The target is a plasmid stabilization protein from Gammaproteobacteria. The site combines its N-terminal strand with a neighbouring helical face, where hydrophobic side chains lie among glutamines and serines. The binder is a nanobody, numbered sequentially along its chain. All structures and binding outcomes here are computed, not measured.

Target sequence: MSLSINILRGAEQDLNDLKKYLLREFSVGAWQNSYQLIKQGLAQISSFPESGSIPPELEHLGFSNYKQIIVGKNRIIYELNNAAIYVHIICDVRRDMPTLLNKRLFLS

Starting nanobody: DVQLVESGGGLVQAGGSLGLSCAASGTEISKSTMGWYRQAPGKQREMVATSFSSGTLLYADSAKGRFTISRDNAKNTVYLQMNSLKPEDTAVYYCNYLGELSISKFENYWGQGTQVTVSS

The starting nanobody is our initial baseline. Its CDR3 makes most of the hydrophobic contact, chiefly through Ile103 and Phe106, while CDR2 and the framework meet the target from Gln36 to Ser51.

Under threonine 50 to histidine, isoleucine 103 to leucine and phenylalanine 106 to glutamine, the predicted interface becomes much weaker. In the baseline, Thr50 in CDR2 hydrogen-bonds to target Gln40, Ile103 lies against target Leu15, Tyr35, Lys39 and Leu42, and Phe106 covers target Ile5, Leu42, Ala43 and Ser46. The candidate has no reliable pose, and the swaps cannot be judged separately.

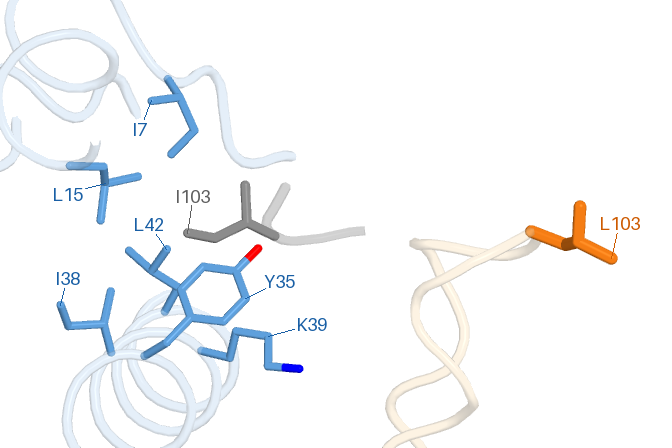
Isoleucine 103 to leucine, overlaid on the baseline pose near target Leu15, Tyr35 and Leu42, with the old side chain gray, the new one orange and the target blue. Throughout, dashed lines are the polar contacts of just the one model drawn; the text follows the consensus of the predictions, so the two can differ.

The binder with phenylalanine 52 to methionine, leucine 98 to valine and isoleucine 103 to threonine falls far short of the baseline in predicted binding. Phe52 in CDR2 rests on target Gln36, and Leu98 in CDR3 on target Ala43. All three replacements are smaller, so lost packing may explain why the model cannot place this candidate.

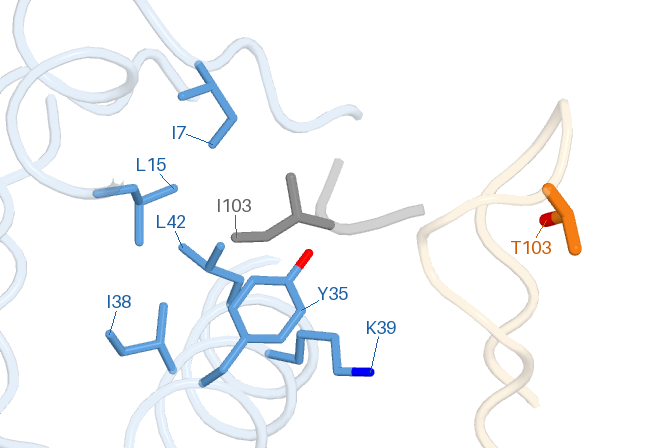
Isoleucine 103 to threonine, overlaid near target Leu15, Tyr35 and Leu42.

Isoleucine 103 to phenylalanine, on its own, sharply weakens predicted affinity. No dependable pose remains. Since the ring is also hydrophobic, I infer that the space between target Leu15, Tyr35 and Leu42 is particular about shape.

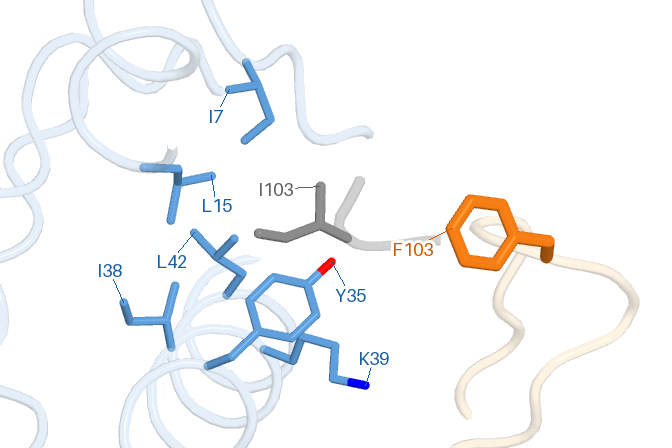
Isoleucine 103 to phenylalanine, overlaid near target Leu15, Tyr35 and Leu42.

Given leucine 58 to isoleucine, modelled binding drops. Leu58 in CDR2 leans on target Leu37, and the candidate's placement is uncertain. Moving the branch closer to the backbone may spoil that fit.

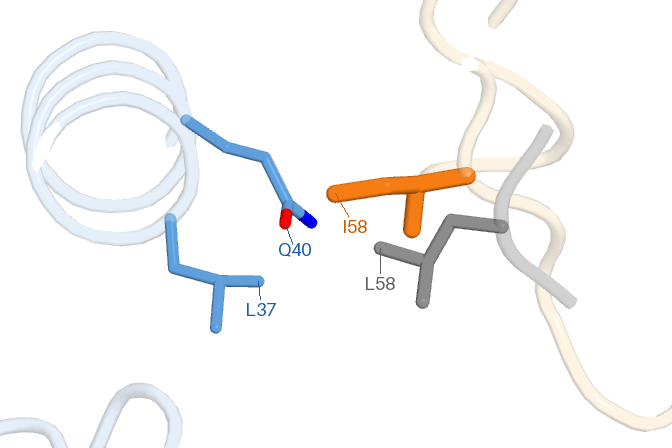
Leucine 58 to isoleucine, beside target Leu37 and Gln40.

With leucine 58 to threonine, isoleucine 103 to threonine and phenylalanine 106 to tryptophan, predicted affinity sinks far below the baseline. Two hydrophobic contacts turn partly polar, and a larger ring must fit beside target Ile5 and Leu42. Any of these could account for the unresolved pose.

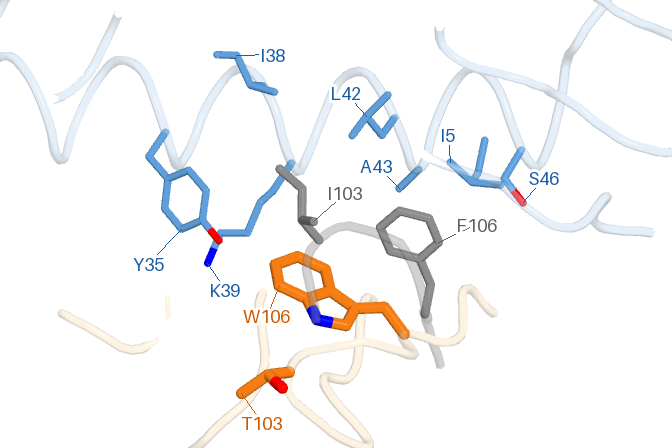
Phenylalanine 106 to tryptophan and isoleucine 103 to threonine, overlaid near target Ile5, Tyr35 and Leu42.

Under phenylalanine 52 to tyrosine, serine 104 to glutamine and phenylalanine 106 to tyrosine, the interface is expected to be much weaker. Both rings gain a hydroxyl, and a longer side chain replaces the CDR3 serine touching target Ile5. Crowding or buried polar groups are plausible causes, but there is no trustworthy pose to check.

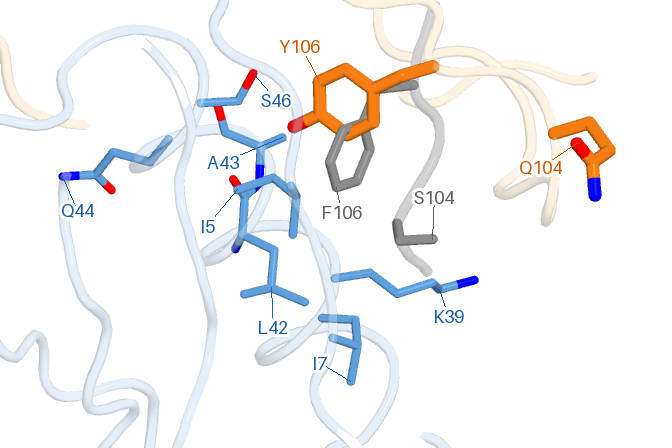
Phenylalanine 106 to tyrosine and serine 104 to glutamine, overlaid near target Ile5, Ile7 and Leu42.

The binder with serine 104 to arginine underperforms the baseline in the prediction. A long, charged side chain replaces a small one against target Ile5, and no convincing pose emerges. Perhaps the loop, as it sits here, cannot accommodate it.

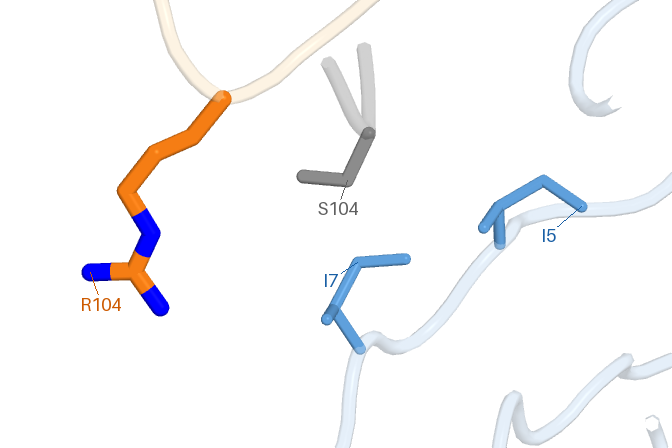
Serine 104 to arginine, overlaid near target Ile5 and Ile7.

Asparagine 108 to tyrosine greatly weakens computed affinity. Asn108 in CDR3 hydrogen-bonds to target Ser47 and the backbone of target Ala43. Tyrosine probably cannot reproduce those bonds, and the model finds no firm alternative arrangement.

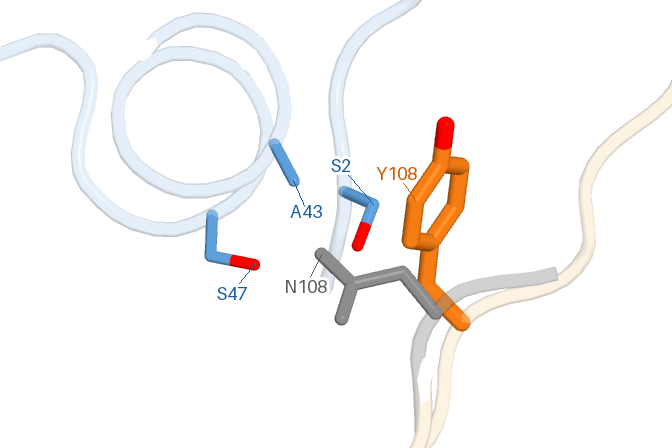
Asparagine 108 to tyrosine, overlaid near target Ser2, Ala43 and Ser47.

Given serine 32 to alanine, predicted binding stays about level. Neither side chain makes lasting contact from this CDR1 position. Elsewhere, Phe106 loses target Ile5 and Asn108 loses its bond to target Ala43, at little apparent cost. The baseline keeps its serine.

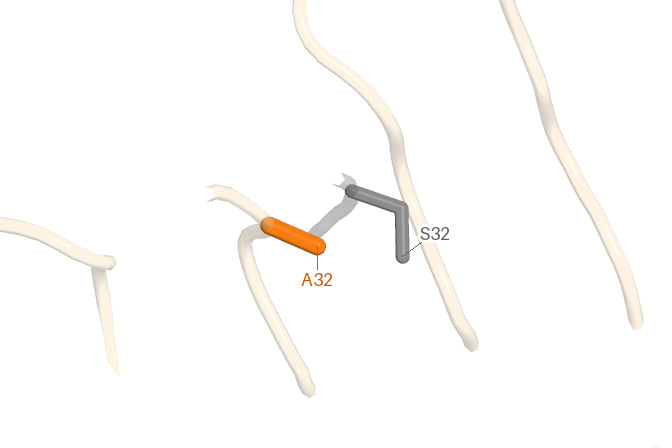
Serine 32 to alanine, with no target residue close enough to draw.

With serine 54 to histidine, isoleucine 103 to methionine and phenylalanine 106 to valine, expected affinity falls far below the baseline. Ser54 in CDR2 only grazes target Gln36, so I suspect the two reshaped CDR3 anchors, though without a reliable pose that is a guess.

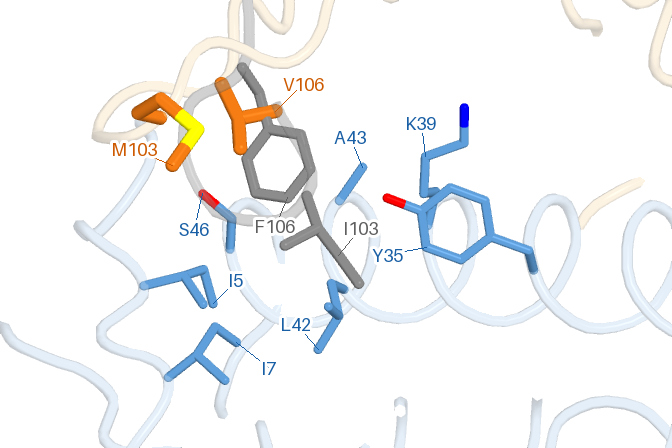
Isoleucine 103 to methionine and phenylalanine 106 to valine, overlaid near target Ile5, Tyr35 and Leu42.

Under phenylalanine 106 to aspartate, the modelled interface becomes much weaker. The candidate cannot be placed with confidence. The likely reason is that a short, charged group cannot replace a ring against target Ile5, Leu42 and Ala43.

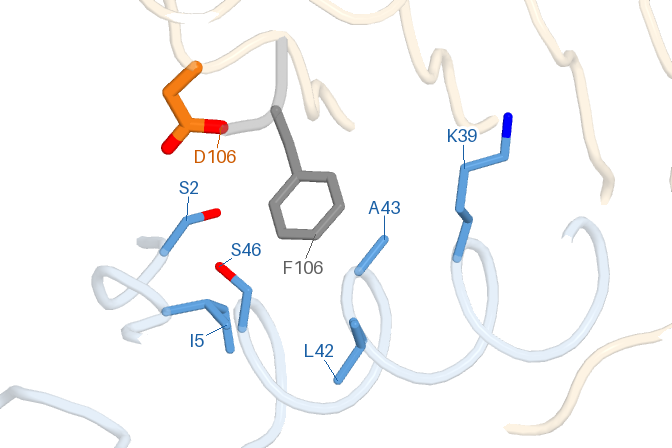
Phenylalanine 106 to aspartate, overlaid near target Ile5, Leu42 and Ala43.

The binder with threonine 56 to asparagine, serine 104 to arginine and asparagine 108 to phenylalanine is predicted to outbind the baseline. The pose shifts, and CDR3 now pairs with the target's strand through backbone hydrogen bonds, Arg104 with target Ile7 and Phe108 with target Leu3. Arg104 also forms a salt bridge with target Glu12 and packs against target Arg9 despite their like charge. Phe108 gives up the asparagine's bonds and covers target Ile5, Leu42, Ala43 and Ser46, the patch Phe106 held at the start.

In CDR2, position 56 goes from no steady contact to brushing target Gln36, and Ser54 gains a hydrogen bond to that glutamine, while Thr50 loses its bond to target Gln40. Arginine 104 alone lowered predicted binding, so its value seems to depend on its companions and the shifted pose. No single swap can take the credit, and all three enter the new baseline.

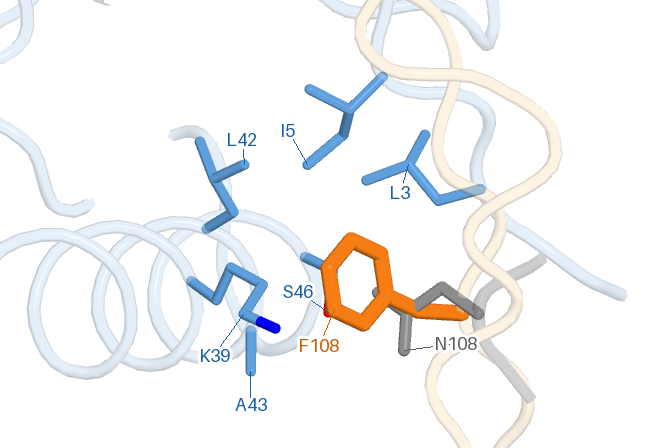
Asparagine 108 to phenylalanine, with the old binder overlaid on the new pose near target Leu3, Ile5, Leu42 and Ser46.

Phenylalanine 108 to serine greatly improves predicted affinity. Serine keeps the backbone bond to target Leu3 and trades the ring's packing for a hydrogen bond to target Ser46. Elsewhere, framework Tyr37 gains a hydrogen bond to target Gln40, Thr50 packs against that glutamine, and Leu58 meets target Leu37. My reading is that, in the shifted pose, a small side chain lets the rest of the nanobody settle onto the helix. This becomes the baseline.

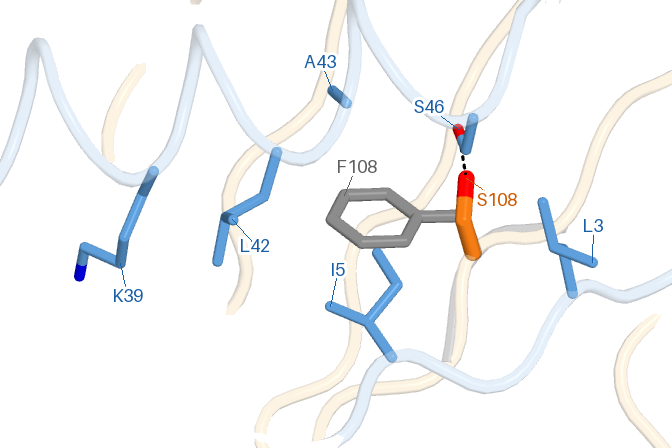
Phenylalanine 108 to serine, beside target Leu3, Ile5, Leu42 and Ser46.

Given asparagine 56 to phenylalanine, leucine 98 to isoleucine and arginine 104 to lysine, computed binding drops steeply. In the current baseline, Asn56 hydrogen-bonds to target Gln36 and Leu98 rests on target Lys39. Phenylalanine cannot make that bond, and lysine keeps the charge but may not match arginine's contacts with target Ile7 and Glu12. The pose is too uncertain to apportion the loss.

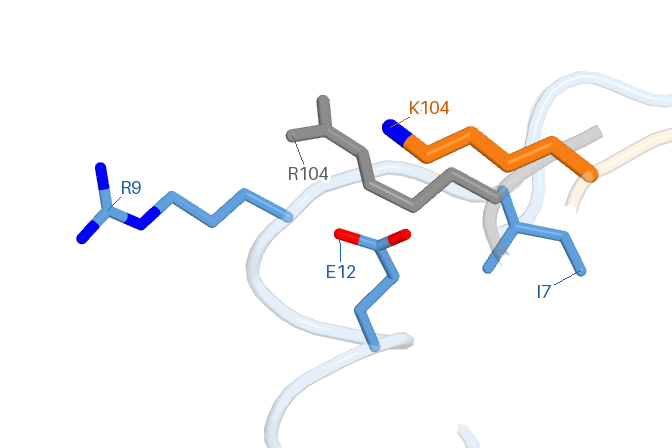
Arginine 104 to lysine, beside target Ile7, Arg9 and Glu12.

With phenylalanine 106 to aspartate, glutamate 107 to tyrosine and serine 108 to proline, predicted affinity sinks far below the baseline. Phe106 now pairs its backbone with target Ile5 and packs against target Ile5, Ile7, Lys39 and Leu42, while Glu107 touches target Ser4. Aspartate removes the ring, and proline has no backbone NH to offer the strand. Either could explain the lack of a credible pose, and the tyrosine's effect is unknown.

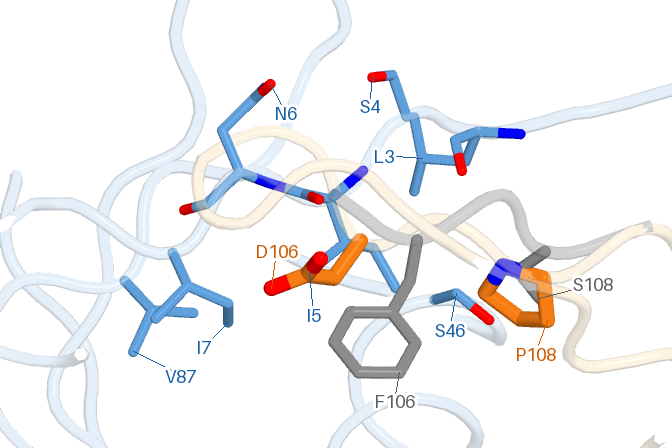
Phenylalanine 106 to aspartate and serine 108 to proline, overlaid near target Leu3, Ile5, Ile7 and Ser46.

Under lysine 105 to glutamine, the predicted interface is neither clearly stronger nor weaker. Both side chains merely skim target Ser4, Ile5 and Asn6, so the charge here seems unimportant. Framework Met47 gains a backbone hydrogen bond to target Gln44 without evident benefit, and the baseline keeps its lysine.

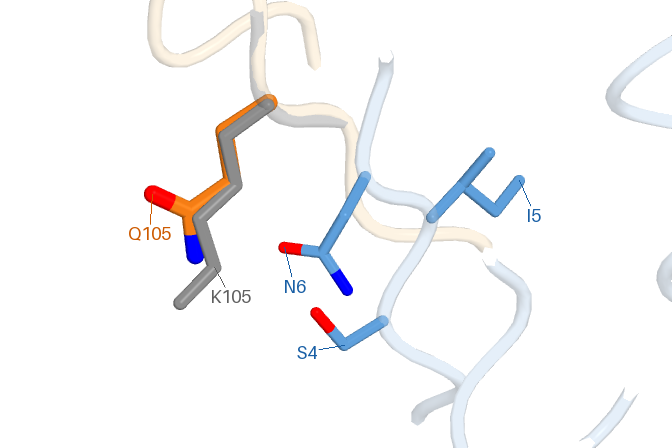
Lysine 105 to glutamine, beside target Ser4, Ile5 and Asn6.

The best design overall carries threonine 56 to asparagine, serine 104 to arginine and asparagine 108 to serine, the last reached by way of phenylalanine. Its interface is confidently modelled, and its predicted binding is far better than the start's.

Final nanobody: DVQLVESGGGLVQAGGSLGLSCAASGTEISKSTMGWYRQAPGKQREMVATSFSSGNLLYADSAKGRFTISRDNAKNTVYLQMNSLKPEDTAVYYCNYLGELSIRKFESYWGQGTQVTVSS

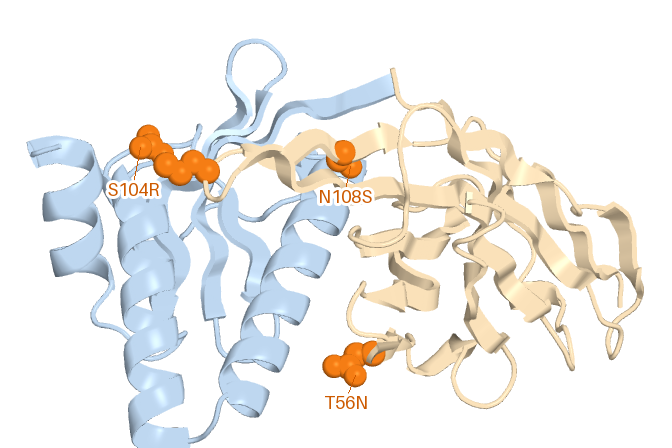
The final complex, with the target pale blue, the binder pale orange and side chains that differ from the start as orange spheres.

For this target, the predictions favor a CDR3 that pairs with the N-terminal strand, binder positions 104, 106 and 108 bonding to the backbone of target Ile7, Ile5 and Leu3. In that pose, they favor arginine at 104 to reach target Glu12, phenylalanine at 106 to cover the hydrophobic patch between strand and helix, and a small, polar serine at 108 facing target Ser46. Along the helix, the favored design offers hydrogen bonds from Ser54 and Asn56 to target Gln36, from Tyr37 to target Gln40 and from Glu100 to target Tyr35. Leu58, Leu98 and framework Trp110 add packing.

The predictions argue against aspartate at 106, an aromatic ring at 108 once the strands are paired, and probably proline within that pairing. In the starting pose they also disfavor isoleucine at 58 and phenylalanine at 103, although Ile103 is not among the final contacts. The swaps at 32 and 105 make little predicted difference, and a swap that is disfavored alone, like arginine 104, can still belong in a favored combination.